Designing a minibinder against a MarR family regulator

The binder covers a largely helical surface of a MarR family transcriptional regulator from Chloroflexota, where hydrophobic side chains lie among charged ones. The structures and every rise or fall in binding are computed, and none has been checked by experiment.

Target: MSLSKRQVTDRFVELMEQMYGQMRSRPVGEWQDLELTMPQVRTLVLLRQGPKRMSDIAAYLGVGLSSATSMIDRLVGKGLVERVPDPADRRVVTCRLTPRGEEQVEHFWRIGRMKIEQVASVLTLEELEIVVHAMEVLSVAISRRREAGTPDATAGAGAARRAGLADDPAERTGRGSDAAPSH

Starting binder: SDEFFEFLFEAYDEFKEYMKETIKKLKDAEGDPEKLKKVVDEIYENADKFITLGLLTMLLAFIFNDFGFIDEDFDKDFFEFIKLVKKALSQ

Predicted structure:
């Protein structure tokens, strides 16, 4: 491994600690009124694709069926999700967003966009160009993952396996240090 | 937009597993310089995967931080991971 790859890795570990530590120390601000957990938000996002069976939701979240059921019960109690019979097999129950559930996902996207815009407003033009370039790189990576359609063969979270990510980042991205000789 | 956030959720899940596996490997290597070297070499060999997943996870955490980021084990695993990795890479 070249010096550049090691330097980037060591730098990145320090940056993650700094960034995450700063985020933890900030007061919870404009998001406090949502009162949704991360698994609940993920489920609402999934259901925008259409009704899903409980087993599909459990697989997506990488949790057991009883955990998914409990989480859905809470979303039904909040009026965000409803259970409906599967048209193809009326003995099978699916979950879908209510109109209020659709509004909550829209509100979530609006808040997320606003938070990103607030950070961008304090960047110089040069700094913003760096961020835009990084996002372009990620966008290309996302497109490559969709065309490949192959999940990561390494064991891990069930949802990540089923949805797939880059098969081998070391193979696909090259190394951060290989602009010239790598070692 | 939905596809982008789904991608972030997937990276988050994979990064959580990467952290758990790395913590286990570093603890198993404690007191064994040959095992420690193998784990450190593996971290550097997989640096692009580590950095990509870590970056996407930090972006997700930034967006969702104010929701009270409710995966109750993530904070604990994250700071343990950072501590162990920094120690290992400094040797």
């Amino acid at each position: 491994m070249s010096l550049s790859k090691r330097q980037v890795t060591d730098r990145f570990v320090e940056l993650m600690e700094q960034m995450y530590g700063q985020m933890r120390s900030r007061p919870v601000g404009e998001w406090q009124d949502l009162e949704l957990t991360m698994p609940q938000v993920r489920t609402l996002v999934l259901l925008r694709q259409g009704p899903k069976r409980m087993s599909d939701i459990a697989a997506y979240l990488g949790v057991g069926l009883s955990s998914a059921t409990s989480m859905i019960d809470r979303l039904v109690g909040k009026g965000l999700v409803e259970r409906v019979p599967d048209p193809a097999d009326r003995r099978v129950v699916t979950c879908r967003l209510t109109p209020r559930g659709e509004e909550q996902v829209e509100h979530f996207w609006r808040i997320g966009r606003m938070k990103i815009e607030q950070v961008a407003s304090v960047l110089t033009l040069e700094e913003l160009e760096i961020v835009v370039h990084a996002m372009e790189v990620l966008s290309v990576a996302i497109s490559r993952r969709r065309e490949a359609g192959t999940p990561d063969a390494t064991a891990g979270a069930g949802a990540a396996r089923r949805a797939g990510l880059a098969d081998d980042p070391a193979e696909r991205t090259g190394r951060g240090s290989d602009a010239a000789p790598s070692h | 937009s939905d596809e982008f956030f789904e991608f972030l959720f997937e990276a988050y899940d994979e990064f959580k597993e990467y952290m758990k596996e790395t913590i286990k490997k570093l603890k198993d290597a404690e007191g064994d310089p040959e095992k420690l070297k193998k784990v450190v070499d593996e971290i550097y060999e997989n640096a692009d995967k580590f950095i990509t997943l870590g970056l996407l996870t930090m972006l997700l955490a930034f967006i969702f931080n104010d929701f009270g980021f409710i995966d109750e084990d993530f904070d604990k695993d994250f700071f343990e991971f950072i501590k162990l990795v920094k120690k290992a890479l400094s040797q």

Each variant is compared with the parent, the best design so far. Substitutions are always in the binder.

Q: Does F5Y+E10K+F62Y help or hurt binding?

A: Neither, by prediction, so the parent stays. Both tyrosines keep the old packing, Tyr5 on the target's Trp109 and Tyr62 on its Met23, Lys115 and Val119. Lys10 lands near the target's like-charged Arg146 as the binder shifts, without evident net cost.

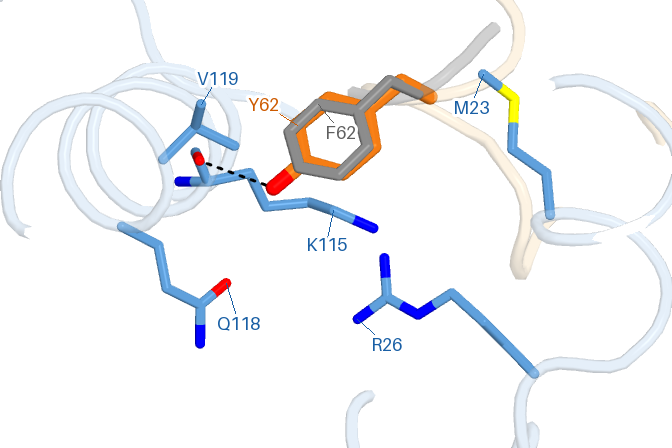
F62Y near the target's Met23, Lys115 and Val119, with the old side chain gray, the new one orange and target residues blue. Only one of the repeated predictions is pictured each time, with dashes for its possible hydrogen bonds; only those that persist from model to model count as bonds in the text.

Q: Does E6F+F67Y+F69N retain, exceed or fall short of the parent's binding?

A: It is predicted to exceed it, and becomes the parent. In the first helix, Glu6 hydrogen-bonds to the target's Gln49 and packs on Tyr60, whereas Phe6 packs on both and adds Val45 and Leu46. Tyr67 trades the target's Trp31 for Ile111, and Asn69 mostly lets go of its Met38. Covering more hydrophobic surface with Phe6 is a plausible gain, but the pose moves and no substitution is tested alone.

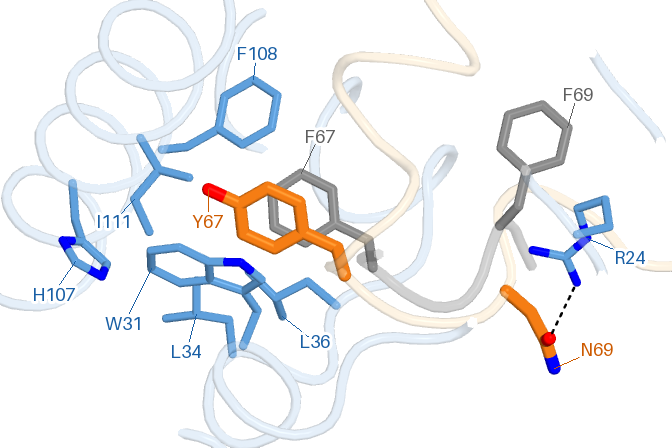
F67Y+F69N with the target's Arg24, Trp31, Leu34, Phe108 and Ile111.

Q: Should I worry that D13S+Y67H will wreck binding?

A: Yes, binding is predicted to worsen, and the parent stays. Asp13 forms a salt bridge with the target's Arg42, which short, neutral serine cannot replace. His67 keeps the target's Phe108 and Ile111 but loses Leu34.

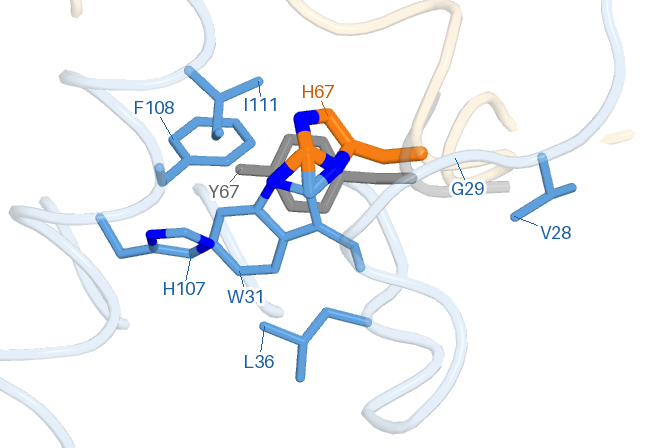
Y67H with the target's Trp31, Phe108 and Ile111.

Q: Does F81I+I82W hurt or help?

A: It hurts badly in the model and is dropped. Ile82, in the third helix, packs on the target's Met16 and Glu17, while Trp82 sits on Val13 instead. Position 81 loses its faint touch on the target's Met16. The pose shifts, perhaps because tryptophan is too bulky here.

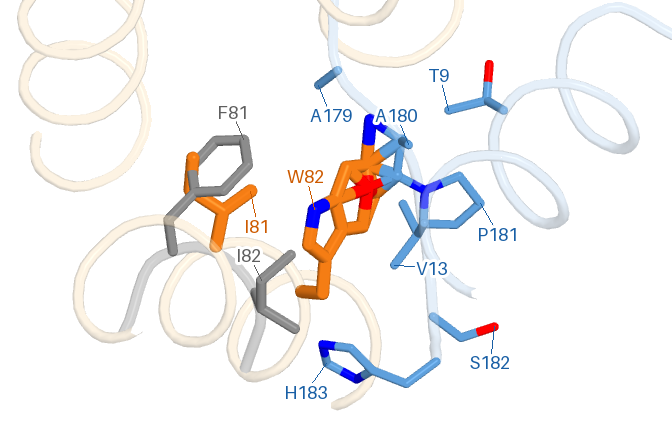
F81I+I82W near the target's Thr9 and Val13, with the old binder laid onto the new pose.

Q: How does F50L+F64L+F79P measure up to the parent?

A: It retains about the same predicted binding, so the parent stays. Leu50 only grazes the target's Thr9, Phe12, Val13 and Met16, where Phe50 packs. Leu64 keeps the target's Met38 but loses Val41 and Phe108, and Pro79 still meets its Tyr20. These rings appear dispensable, though the contacts alone would suggest a loss.

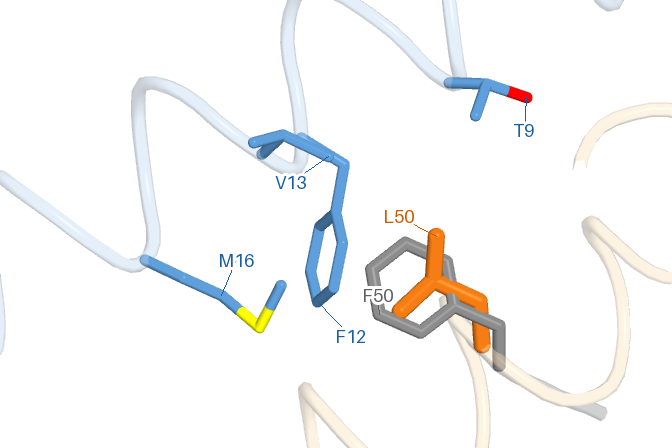
F50L with the target's Thr9, Phe12, Val13 and Met16.

Q: Is K49E+F79K cause for concern?

A: No, it seems to leave predicted binding alone, and the parent stays. Glu49 gains a salt bridge to the target's Arg145 where lysine has no steady contact, while Lys79 gives up packing on its Tyr20. The effects may cancel, or both may be small.

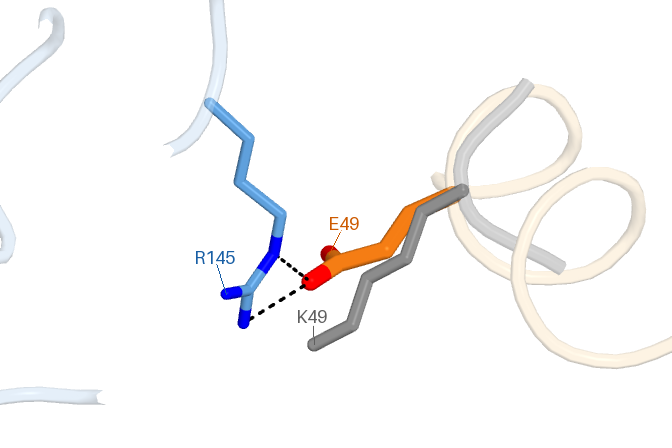
K49E with the target's Arg145.

Q: Does T57S+I70L help or hurt?

A: Neither, as modelled, and it is set aside. Position 57 has no lasting target contact with either side chain. In the binder's loop, Leu70 keeps isoleucine's contact with the target's Met38 and adds Tyr20.

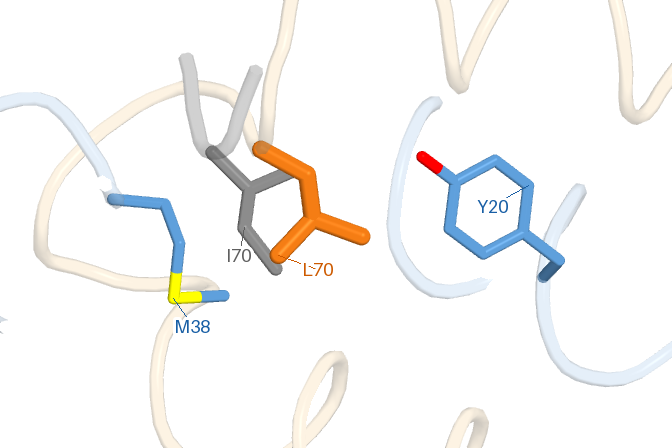
I70L with the target's Tyr20 and Met38.

Q: Does F7I+I70V match, beat or trail the parent?

A: It roughly matches its predicted binding, so the parent stays. Ile7 still packs on the target's Ile142 and adds Arg146, while Val70 keeps the target's Met38. Smaller hydrophobic side chains seem sufficient at both sites.

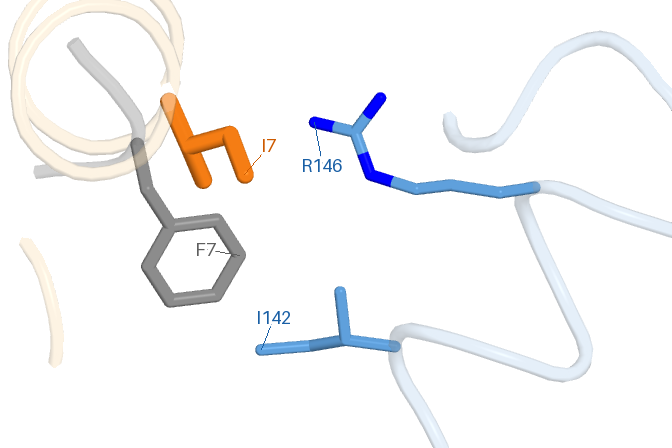
F7I with the target's Ile142 and Arg146.

Q: Could F5M+I43L+Y67H spoil binding?

A: No, predicted binding holds level, and the parent stays. Met5 covers the target's Phe108 and Trp109 as phenylalanine does, Leu43 loses a marginal touch on its Thr9, and His67 keeps only its Phe108. Since Y67H is tolerated here, the lost Asp13 salt bridge is the likelier cause of the D13S+Y67H decline.

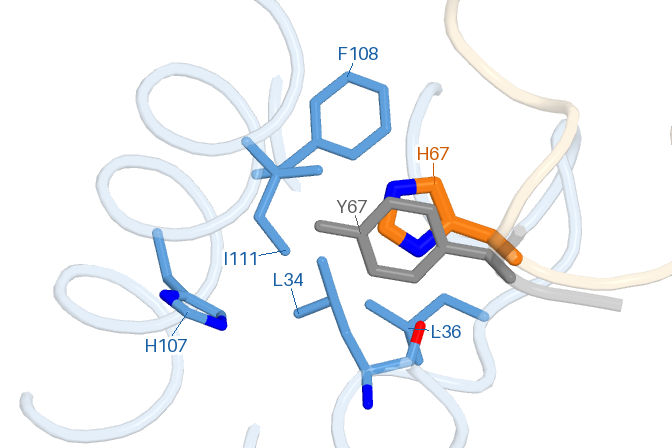
Y67H with the target's Leu34, Phe108 and Ile111.

Q: Does Y44F+G54L+I70V hurt or help?

A: It hurts predicted binding greatly and is dropped. Without its hydroxyl, position 44 loses the hydrogen bond to the target's Asp10. Leu54 packs on the target's Phe12 and Met16, which glycine hardly reaches, while the binder's Phe15 loses Met16. Val70 only brushes the target's Met38, but I70V was tolerated before, so suspicion falls on the missing hydroxyl or crowding in the second helix.

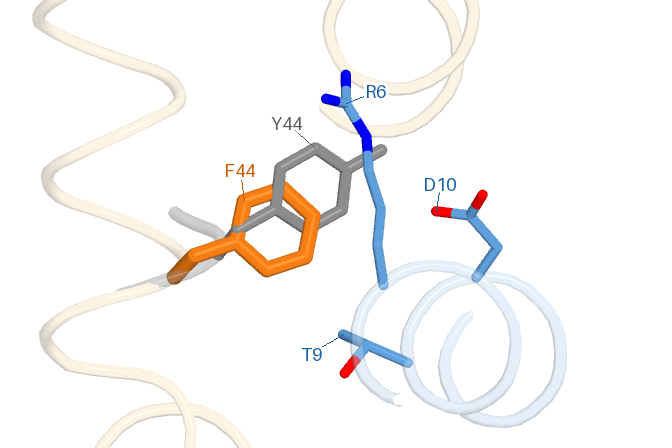
Y44F with the target's Arg6, Thr9 and Asp10.

Q: Does F5Y+F9K+K49A retain, exceed or fall short of the parent's binding?

A: It falls far short in the prediction and is dropped. Phe9 packs on the target's Met38, Arg42 and Val45. Lys9 instead puts positive charge beside Arg42, and the binder's Asp13 loses its salt bridge there as the pose shifts. Tyr5 gains contacts and Ala49 has none that persist. Both those positions have tolerated change, making Lys9 the likeliest cause.

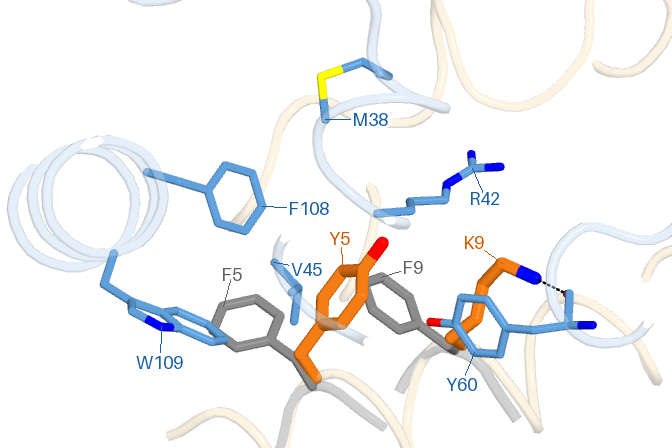
F5Y+F9K with the target's Met38, Arg42, Val45, Tyr60 and Trp109.

Q: Should I worry about F4M+I70L?

A: No, it is expected to enhance binding, and becomes the parent. Leu70 packs on the target's Tyr20 in place of Met38, while neither Phe4 nor Met4 holds a steady target contact. I70L was neutral alongside T57S, and the contacts do not explain this gain.

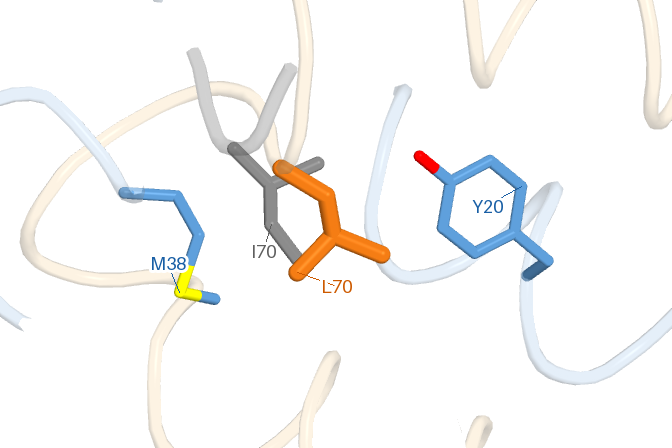
I70L with the target's Tyr20 and Met38.

Q: Does F62L+F78P+F79Y help or hurt?

A: It hurts, by prediction, and the parent stays. Leu62 keeps the target's Met23 and adds Met19, but loses Lys115 and Val119. Pro78 keeps the target's Tyr20 but loses Met16 and Glu17, and proline may also disturb the helix. Tyr79 moves from the target's Tyr20 to Arg24. Position 79 has accepted other changes, so the rings lost at 62 and 78 probably matter more.

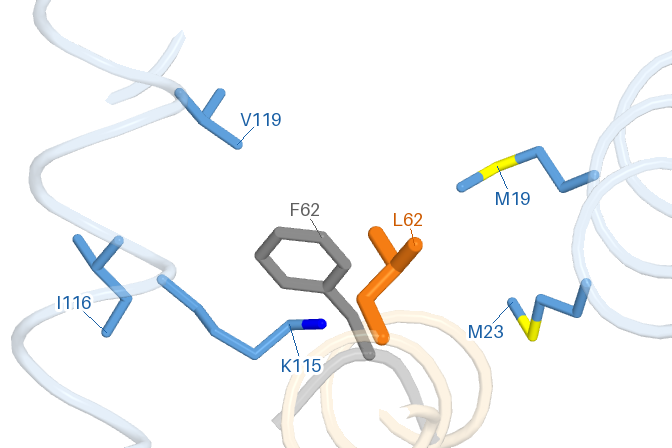
F62L with the target's Met19, Met23, Lys115 and Val119.

Q: Where does D71E+F78T stand against the parent?

A: It falls short in predicted binding and is dropped. The longer Glu71 packs on the target's Pro39, which aspartate just skims. Thr78, like Pro78, keeps the target's Tyr20 but loses Met16 and Glu17. That shared loss suggests this site needs a large side chain.

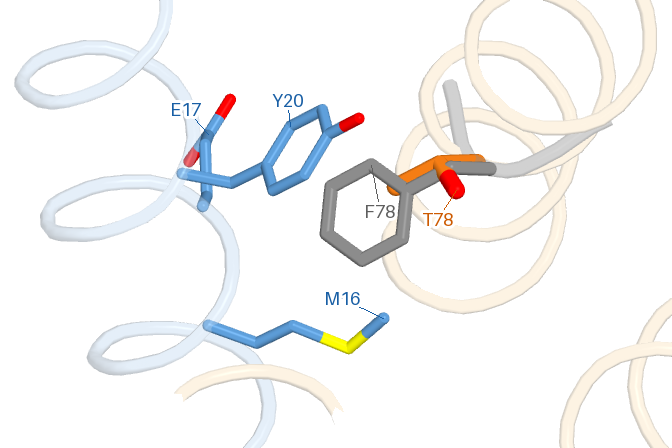
F78T with the target's Met16, Glu17 and Tyr20.

Q: Might F50R+N65Q+D71N damage binding?

A: Yes, binding is predicted to weaken, and the parent stays. Gln65 turns faint contacts into packing on the target's Met23 and a hydrogen bond to Lys115, while Asn71 drifts out of contact. Arg50 loses phenylalanine's packing and scarcely reaches the target's Phe12. Leucine was tolerated with little contact, so charge on this hydrophobic patch may be the trouble.

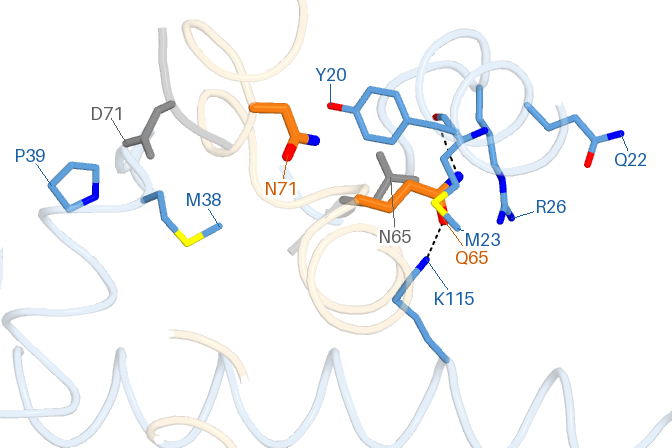
N65Q+D71N with the target's Met23, Met38, Pro39 and Lys115.

Q: Does E10Y+I51F+G54M hurt or help?

A: It hurts in the model and is dropped. Tyr10 loses glutamate's salt bridge to the target's Arg146, although an earlier parent tolerated lysine here. Phe51 extends from the target's Phe12 to Val8 and Thr9. Met54 packs on the target's Phe12 and Met16, while the binder's Phe15, Phe50 and Phe78 all lose Met16. As with Leu54, added bulk may push neighbors away.

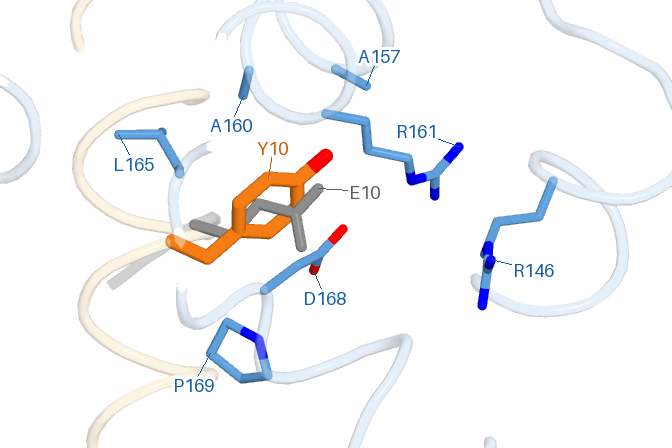
E10Y with the target's Arg146, Ala160 and Arg161.

The best design overall is the F4M+I70L variant, which also carries E6F+F67Y+F69N. It is predicted to bind better than the start, with a confidently modelled interface.

Final binder: SDEMFFFLFEAYDEFKEYMKETIKKLKDAEGDPEKLKKVVDEIYENADKFITLGLLTMLLAFIFNDYGNLDEDFDKDFFEFIKLVKKALSQ

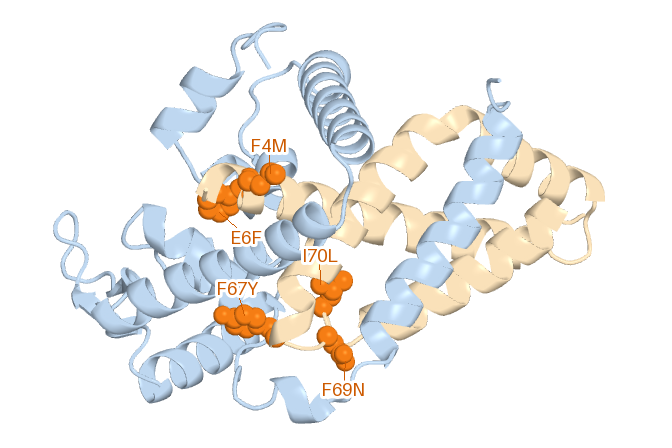
The final complex, with the target pale blue, the binder pale orange and side chains that differ from the start as orange spheres.

The predictions favor hydrophobic cover with well-placed polar partners, though each lesson is inferred from combined substitutions. On the binder's first helix, they favor Phe6 and Phe9 around the target's Val45, with Asp13 paired to its Arg42. On the second, they favor Tyr44 bonded to the target's Asp10, a hydrophobic residue at 50, glycine at 54, and an aromatic ring at 62 against the target's Lys115 and Val119. On the third, they favor Phe78 and Ile82 over the target's Met16 and Glu17. Binder positions 5, 7 and 79 appear more forgiving. They disfavor positive charge at 9 or 50, extra bulk at 54 or 82, and a small side chain at 78.